# Side-chain changes in a minibinder against a Streptomyces acetyltransferase

Target acetyltransferase (possibly one domain of the protein): MTSTFPDISISTERLVLRPFEEADIPALADMMNDESVIAWTRAPYPYNLADARDQALRLAPAERTTGRGIVFAVAEFLTQRLVGIVHLRNTDWRLLATEASYIVAHWARGEGYASESVLAVARWLFQDQKFERLELRTAAGNTAAQQVAQKVGCISEGVLRHAWIARTQTEDGGWTDLRTDLIVWSLLAEDLDGAPDRISGPDGFGVYPSYSDWG

Starting 71-residue minibinder: SEAEKQKKVINILLEYVKFLIPDIPQEELDEFKEEFAEIVEEYKGDEEGLDAKRKELSKELRAFKIEYYKR

The site comprised two target loop segments, S11 to R14 and F77 to R81, and strand residue E76. From binder helix 1, I12, L13 and Y16 surrounded target L78, while F19 lay against target F77 and S11 to E13. From helix 3, R54, K55 and S58 covered target L78 and T79, while R62 and K65 met target E13.

All structures were model-generated, and their binding effects were predicted rather than measured. Below, residues belong to the binder unless labelled as the target's.

## Candidate 1: R54->K and K55->R

When R54->K and K55->R were made, the binder was predicted to bind far better. K54 stayed against target L78 and T79 but gave up arginine's hydrogen bond to the target L78 backbone. R55 exchanged contact with target T79 for a salt bridge to target E76, still near the like-charged target R81. Elsewhere, L20, D51 and R62 gained contacts, and I12 left target F77. Neither change could be credited alone, and both were carried forward.

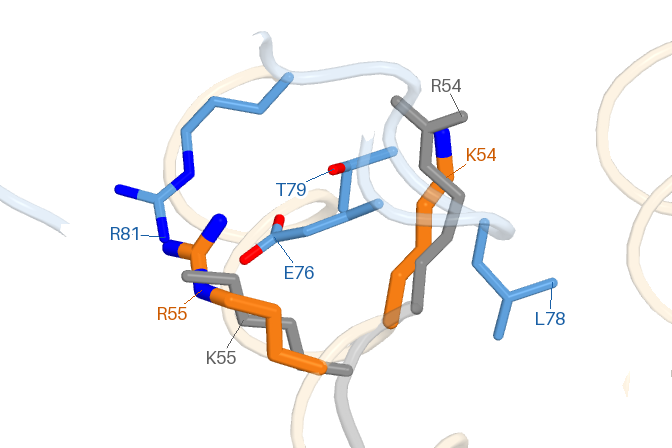
R54->K and K55->R, with old side chains in gray, new ones in orange, and target E76, L78, T79 and R81 in blue. Throughout, dashed lines are the polar contacts of just the one model drawn; the discussion ignores those that don't recur across predictions.

## Candidate 2: F19->K and K65->G

The F19->K, K65->G mutant was computationally classed as affinity-reducing relative to the best design so far. K19 hydrogen-bonded to target S11 and the target T12 backbone, but perhaps made a poor substitute for an aromatic ring against target F77. G65 lost the salt bridge to target E13. The pair was dropped.

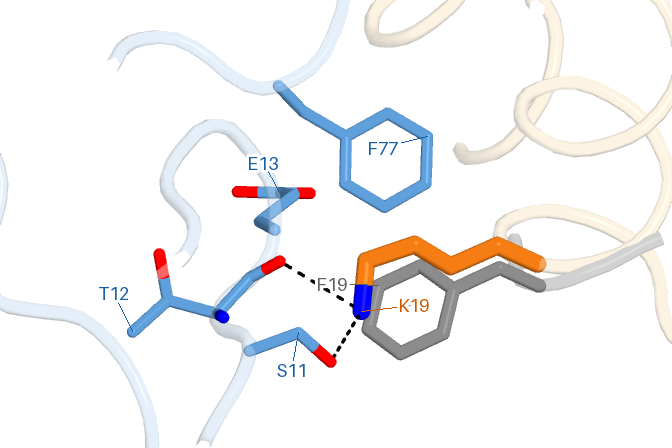
F19->K with target S11, T12, E13 and F77.

## Candidate 3: Y16->M and L20->K

With Y16->M and L20->K, predicted recognition was far poorer than in the best design so far. Y16 had hydrogen-bonded to the target E13 backbone and rested on target F77 and L78, while L20 had touched target E13. The candidate could not be placed reliably. Methionine's lack of a ring and hydroxyl offered a plausible but unisolated cause.

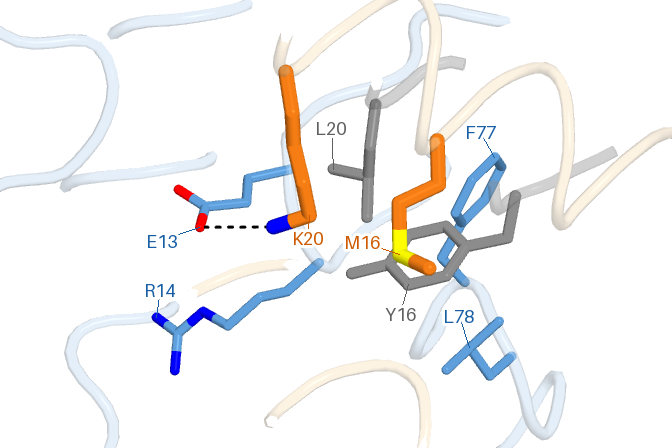
Y16->M and L20->K with target E13, R14, F77 and L78.

## Candidate 4: D51->L

As modelled, D51->L was a loss for binding. Leucine touched target T79 just as aspartate had, so the contacts did not explain the decline. D51 was retained.

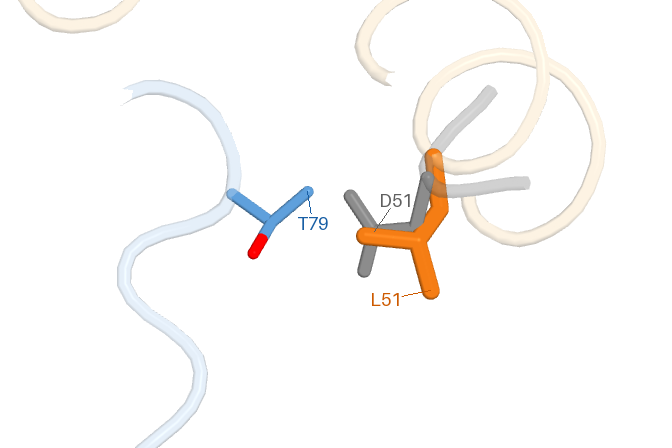
D51->L with target T79.

## Candidate 5: L13->V and S58->F

L13->V with S58->F was a predicted impairment. The shorter V13 no longer reached target L78, whereas F58 met target F77 and L78, which serine had at most grazed. The binder shifted and gained other contacts, but I12 and Y16 also left target L78. Disruption of this hydrophobic cluster may have outweighed the gains.

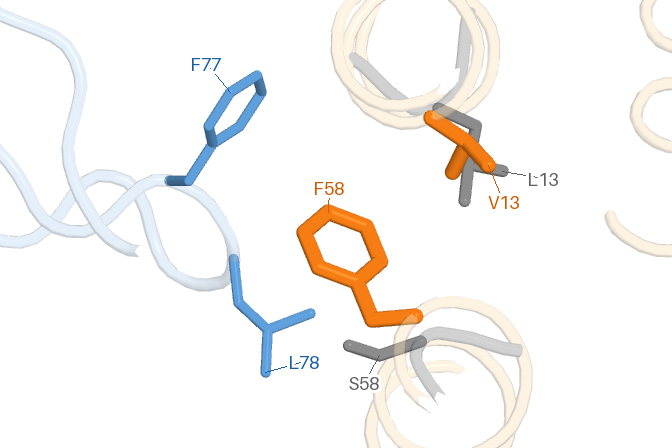
L13->V and S58->F with target F77 and L78, the old binder overlaid on the new pose.

## Candidate 6: K54->Y

The K54->Y candidate was dropped, being predicted to bind far worse. Lysine had lain along target L78 and T79, but tyrosine yielded no dependable binding geometry. A broad, rigid ring may not have fitted where a flexible chain did.

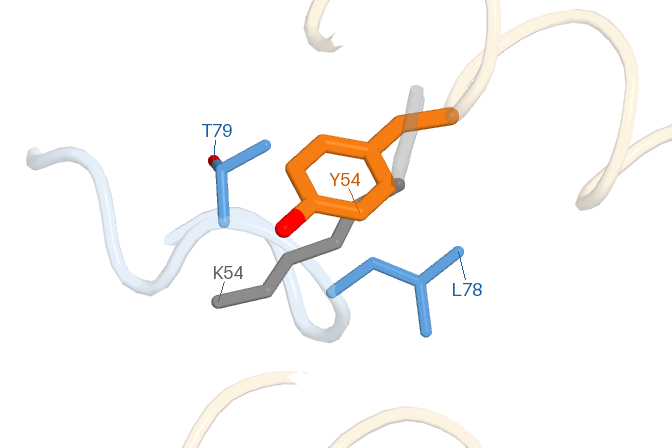
K54->Y with target L78 and T79.

## Candidate 7: L20->R

When L20->R was made, the binder was expected to bind worse. Arginine preserved leucine's contact with target E13 and added a salt bridge. R62 also bridged to that glutamate and left target R14, while K65 lost its bridge. The basic side chains appeared to compete for one carboxylate.

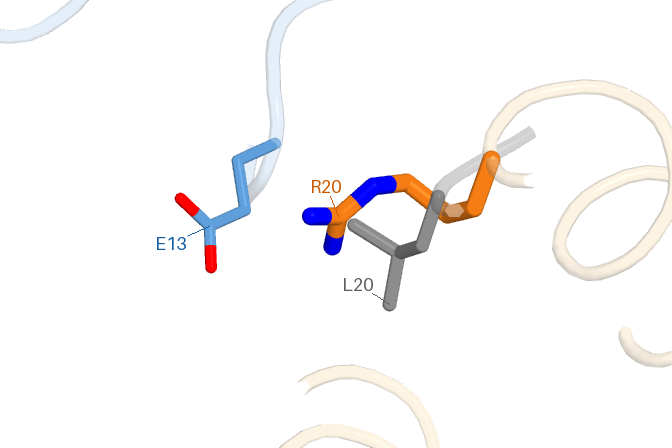
L20->R with target E13.

## Candidate 8: S58->W and R62->D

The predicted classification of S58->W with R62->D was strongly affinity-reducing. S58 had only brushed target L78, and R62 had rested on target E13 and R14. The new arrangement was uncertain. Tryptophan may have crowded the interface, or aspartate may have been repelled by target E13.

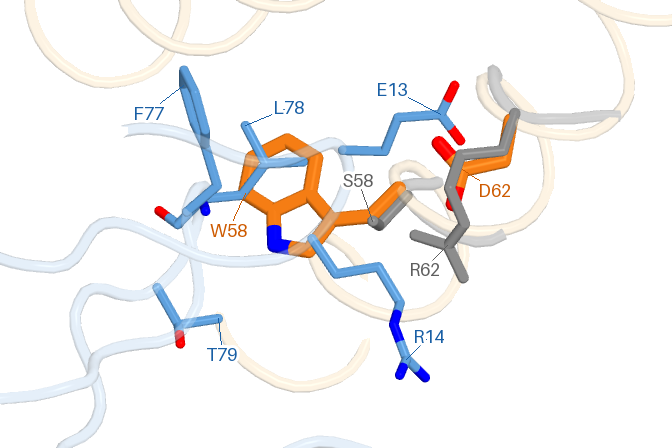
S58->W and R62->D overlaid on the earlier pose, with target E13, R14, F77, L78 and T79.

## Candidate 9: D23->G and R55->K

With D23->G and R55->K, predicted recognition roughly equalled that of the best design so far. Loop position 23 made no lasting target contact in either form. K55 lost the salt bridge to target E76, suggesting that this bridge contributed little, perhaps because nearby target R81 offset it. Neither change was kept.

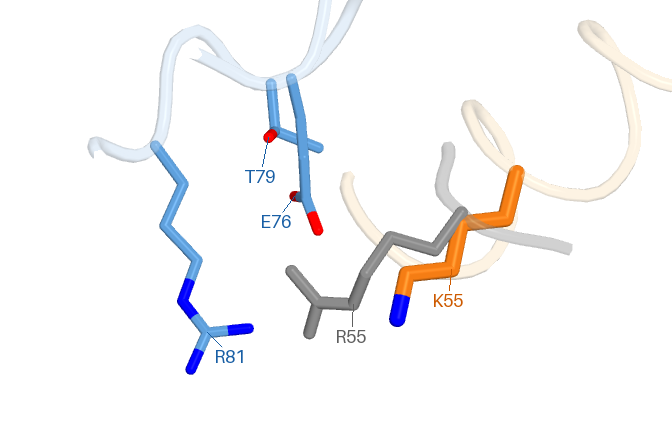
R55->K with target E76, T79 and R81.

## Candidate 10: P25->D and R55->K

As modelled, P25->D with R55->K made little difference to binding, and was not kept. Loop position 25 stayed off the interface, and the bridge to target E76 again disappeared. Both reversions hinted that R54->K had mattered more in candidate 1, although each included a loop change.

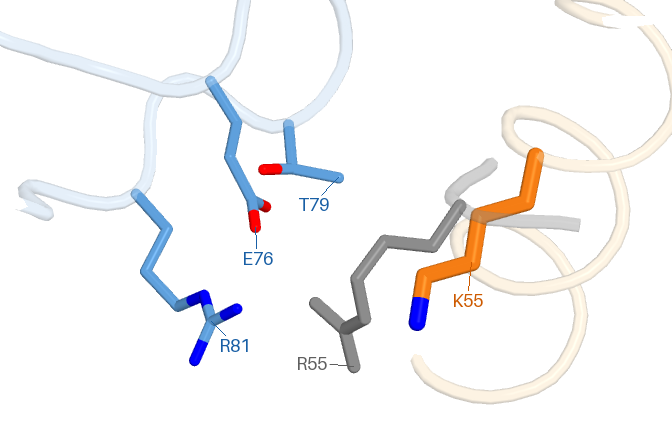
R55->K with target E76, T79 and R81.

## Candidate 11: K65->G

K65->G was predicted to be roughly neutral, and was not adopted. The salt bridge to target E13 vanished, as did the L20 contact there, so both seemed dispensable. By inference, F19->K had caused the loss in candidate 2.

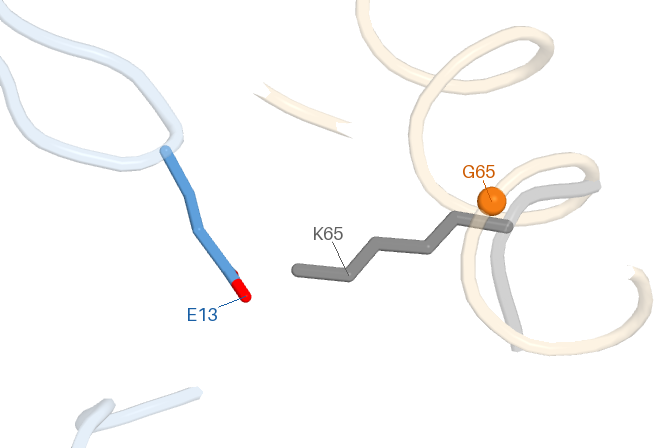
K65->G with target E13.

## Candidate 12: R55->Y and R62->W

The R55->Y, R62->W candidate was dropped, with far weaker predicted binding. Y55 replaced a salt bridge with packing against target E76, R81 and V83, while W62 kept arginine's partners, target E13 and R14. The binder shifted, taking I12 and L13 off target L78. As in candidate 5, new aromatic contacts apparently failed to compensate.

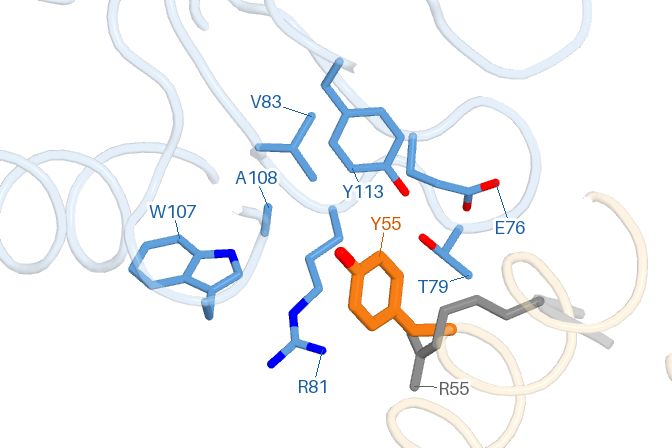
R55->Y with target residues including E76, T79, R81 and V83.

## Candidate 13: D51->H

When D51->H was made, the binder was predicted to bind worse. Histidine preserved the contact with target T79 and added one with target R81. Removing negative charge near that arginine might have mattered, but the contacts gave no clear explanation.

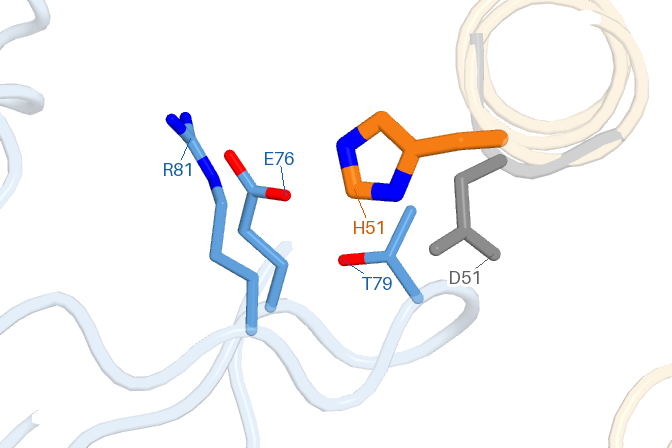
D51->H with target E76, T79 and R81.

## Candidate 14: F19->H and K54->M

The F19->H, K54->M mutant was computationally classed as affinity-reducing. H19 hydrogen-bonded to the target T12 backbone but presented a more polar ring to target F77. M54 held target L78, yet both it and D51 lost target T79, and R55 lost its salt bridge. Either change could have been responsible.

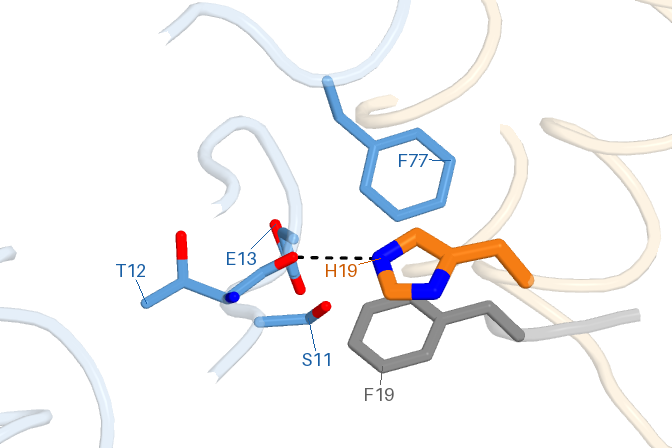
F19->H with target S11, T12, E13 and F77.

## Candidate 15: Y16->R and L20->F

With Y16->R and L20->F, predicted recognition was far poorer than in the best design so far. No reliable complex emerged. Arginine put a charge where tyrosine had covered target F77 and L78, and phenylalanine added bulk near target E13. Together with candidate 3, this suggested a need for Y16, although position 20 changed both times.

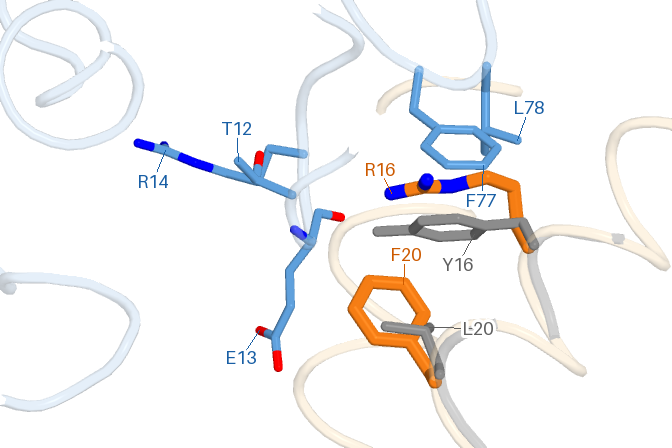
Y16->R and L20->F overlaid on the earlier pose, with target T12, E13, R14, F77 and L78.

## Candidate 16: L13->F

As modelled, L13->F was a gain for binding. Phenylalanine contacted target L78, as leucine had, and found no new partner. Its larger nonpolar face may have covered that side chain more fully. The change was carried forward.

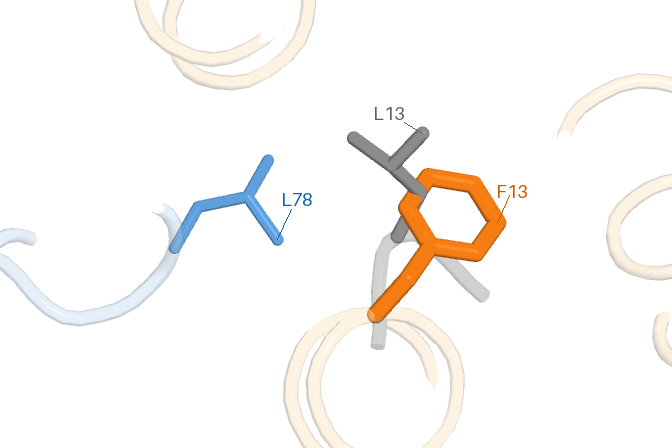
L13->F with target L78.

## Candidate 17: D51->V and K54->L

D51->V with K54->L was a predicted improvement over candidate 16. Where D51 had only grazed target T79, V51 sat against target T79 and R81. L54 kept lysine's contacts with target L78 and T79 without its charge, plausibly suiting that uncharged patch. E47 and E48 formed salt bridges with target R81, and S58 settled against target L78. Both changes were kept, their separate contributions unknown.

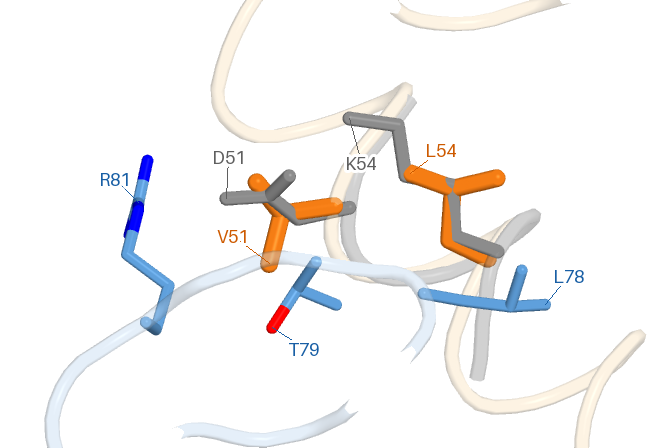
D51->V and K54->L with target L78, T79 and R81.

## Candidate 18: R55->H

The R55->H candidate was dropped, being predicted to bind worse than the best design so far. The shorter, mostly neutral histidine lost the bridge to target E76 and only skimmed target E76 and T79. E47 and E48 also lost target R81, and V51 left target T79. Since lysine had been tolerated in an earlier background, these wider losses may have mattered more than the bridge itself.

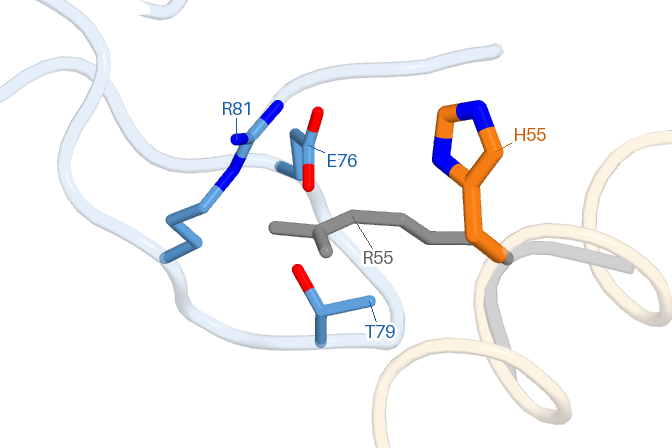
R55->H with target E76, T79 and R81.

## Final design

Candidate 17 was the best overall and was predicted to bind far better than the start, with a confidently modelled interface. Its net changes were L13->F, D51->V, R54->L and K55->R.

Final sequence: SEAEKQKKVINIFLEYVKFLIPDIPQEELDEFKEEFAEIVEEYKGDEEGLVAKLRELSKELRAFKIEYYKR

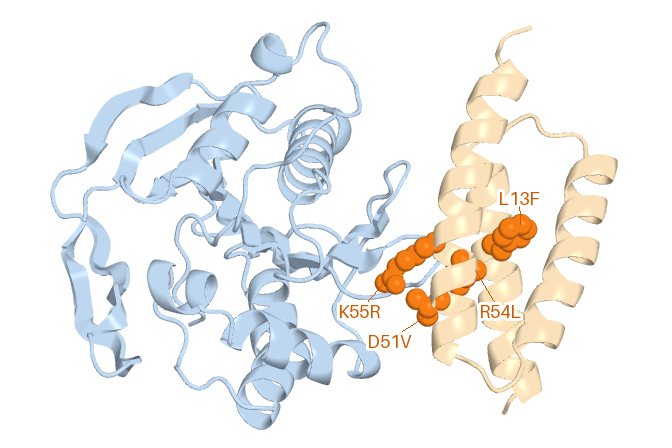
The final complex, with the target in pale blue, the binder in pale orange, and side chains differing from the start as orange spheres.

## What the target wants from a binder

The predictions favored nonpolar coverage of target F77, L78 and T79. On helix 1, this meant I12 and three aromatic residues: F13, F19 and Y16, the last also hydrogen-bonding to the target E13 backbone. On helix 3, it meant the aliphatic pair V51 and L54 beside a small S58. At the edge, the favored design paired E47 and E48 with target R81 and kept a long basic residue at 55 near target E76. The K65 salt bridge appeared optional.

The predictions disfavored lysine at 19, arginine at 20, leucine or histidine at 51, and tyrosine at 54. They also disfavored the paired changes that removed Y16 or put large aromatics at 55, 58 or 62. New contacts brought no predicted benefit when helix 1 lost its hold on target L78.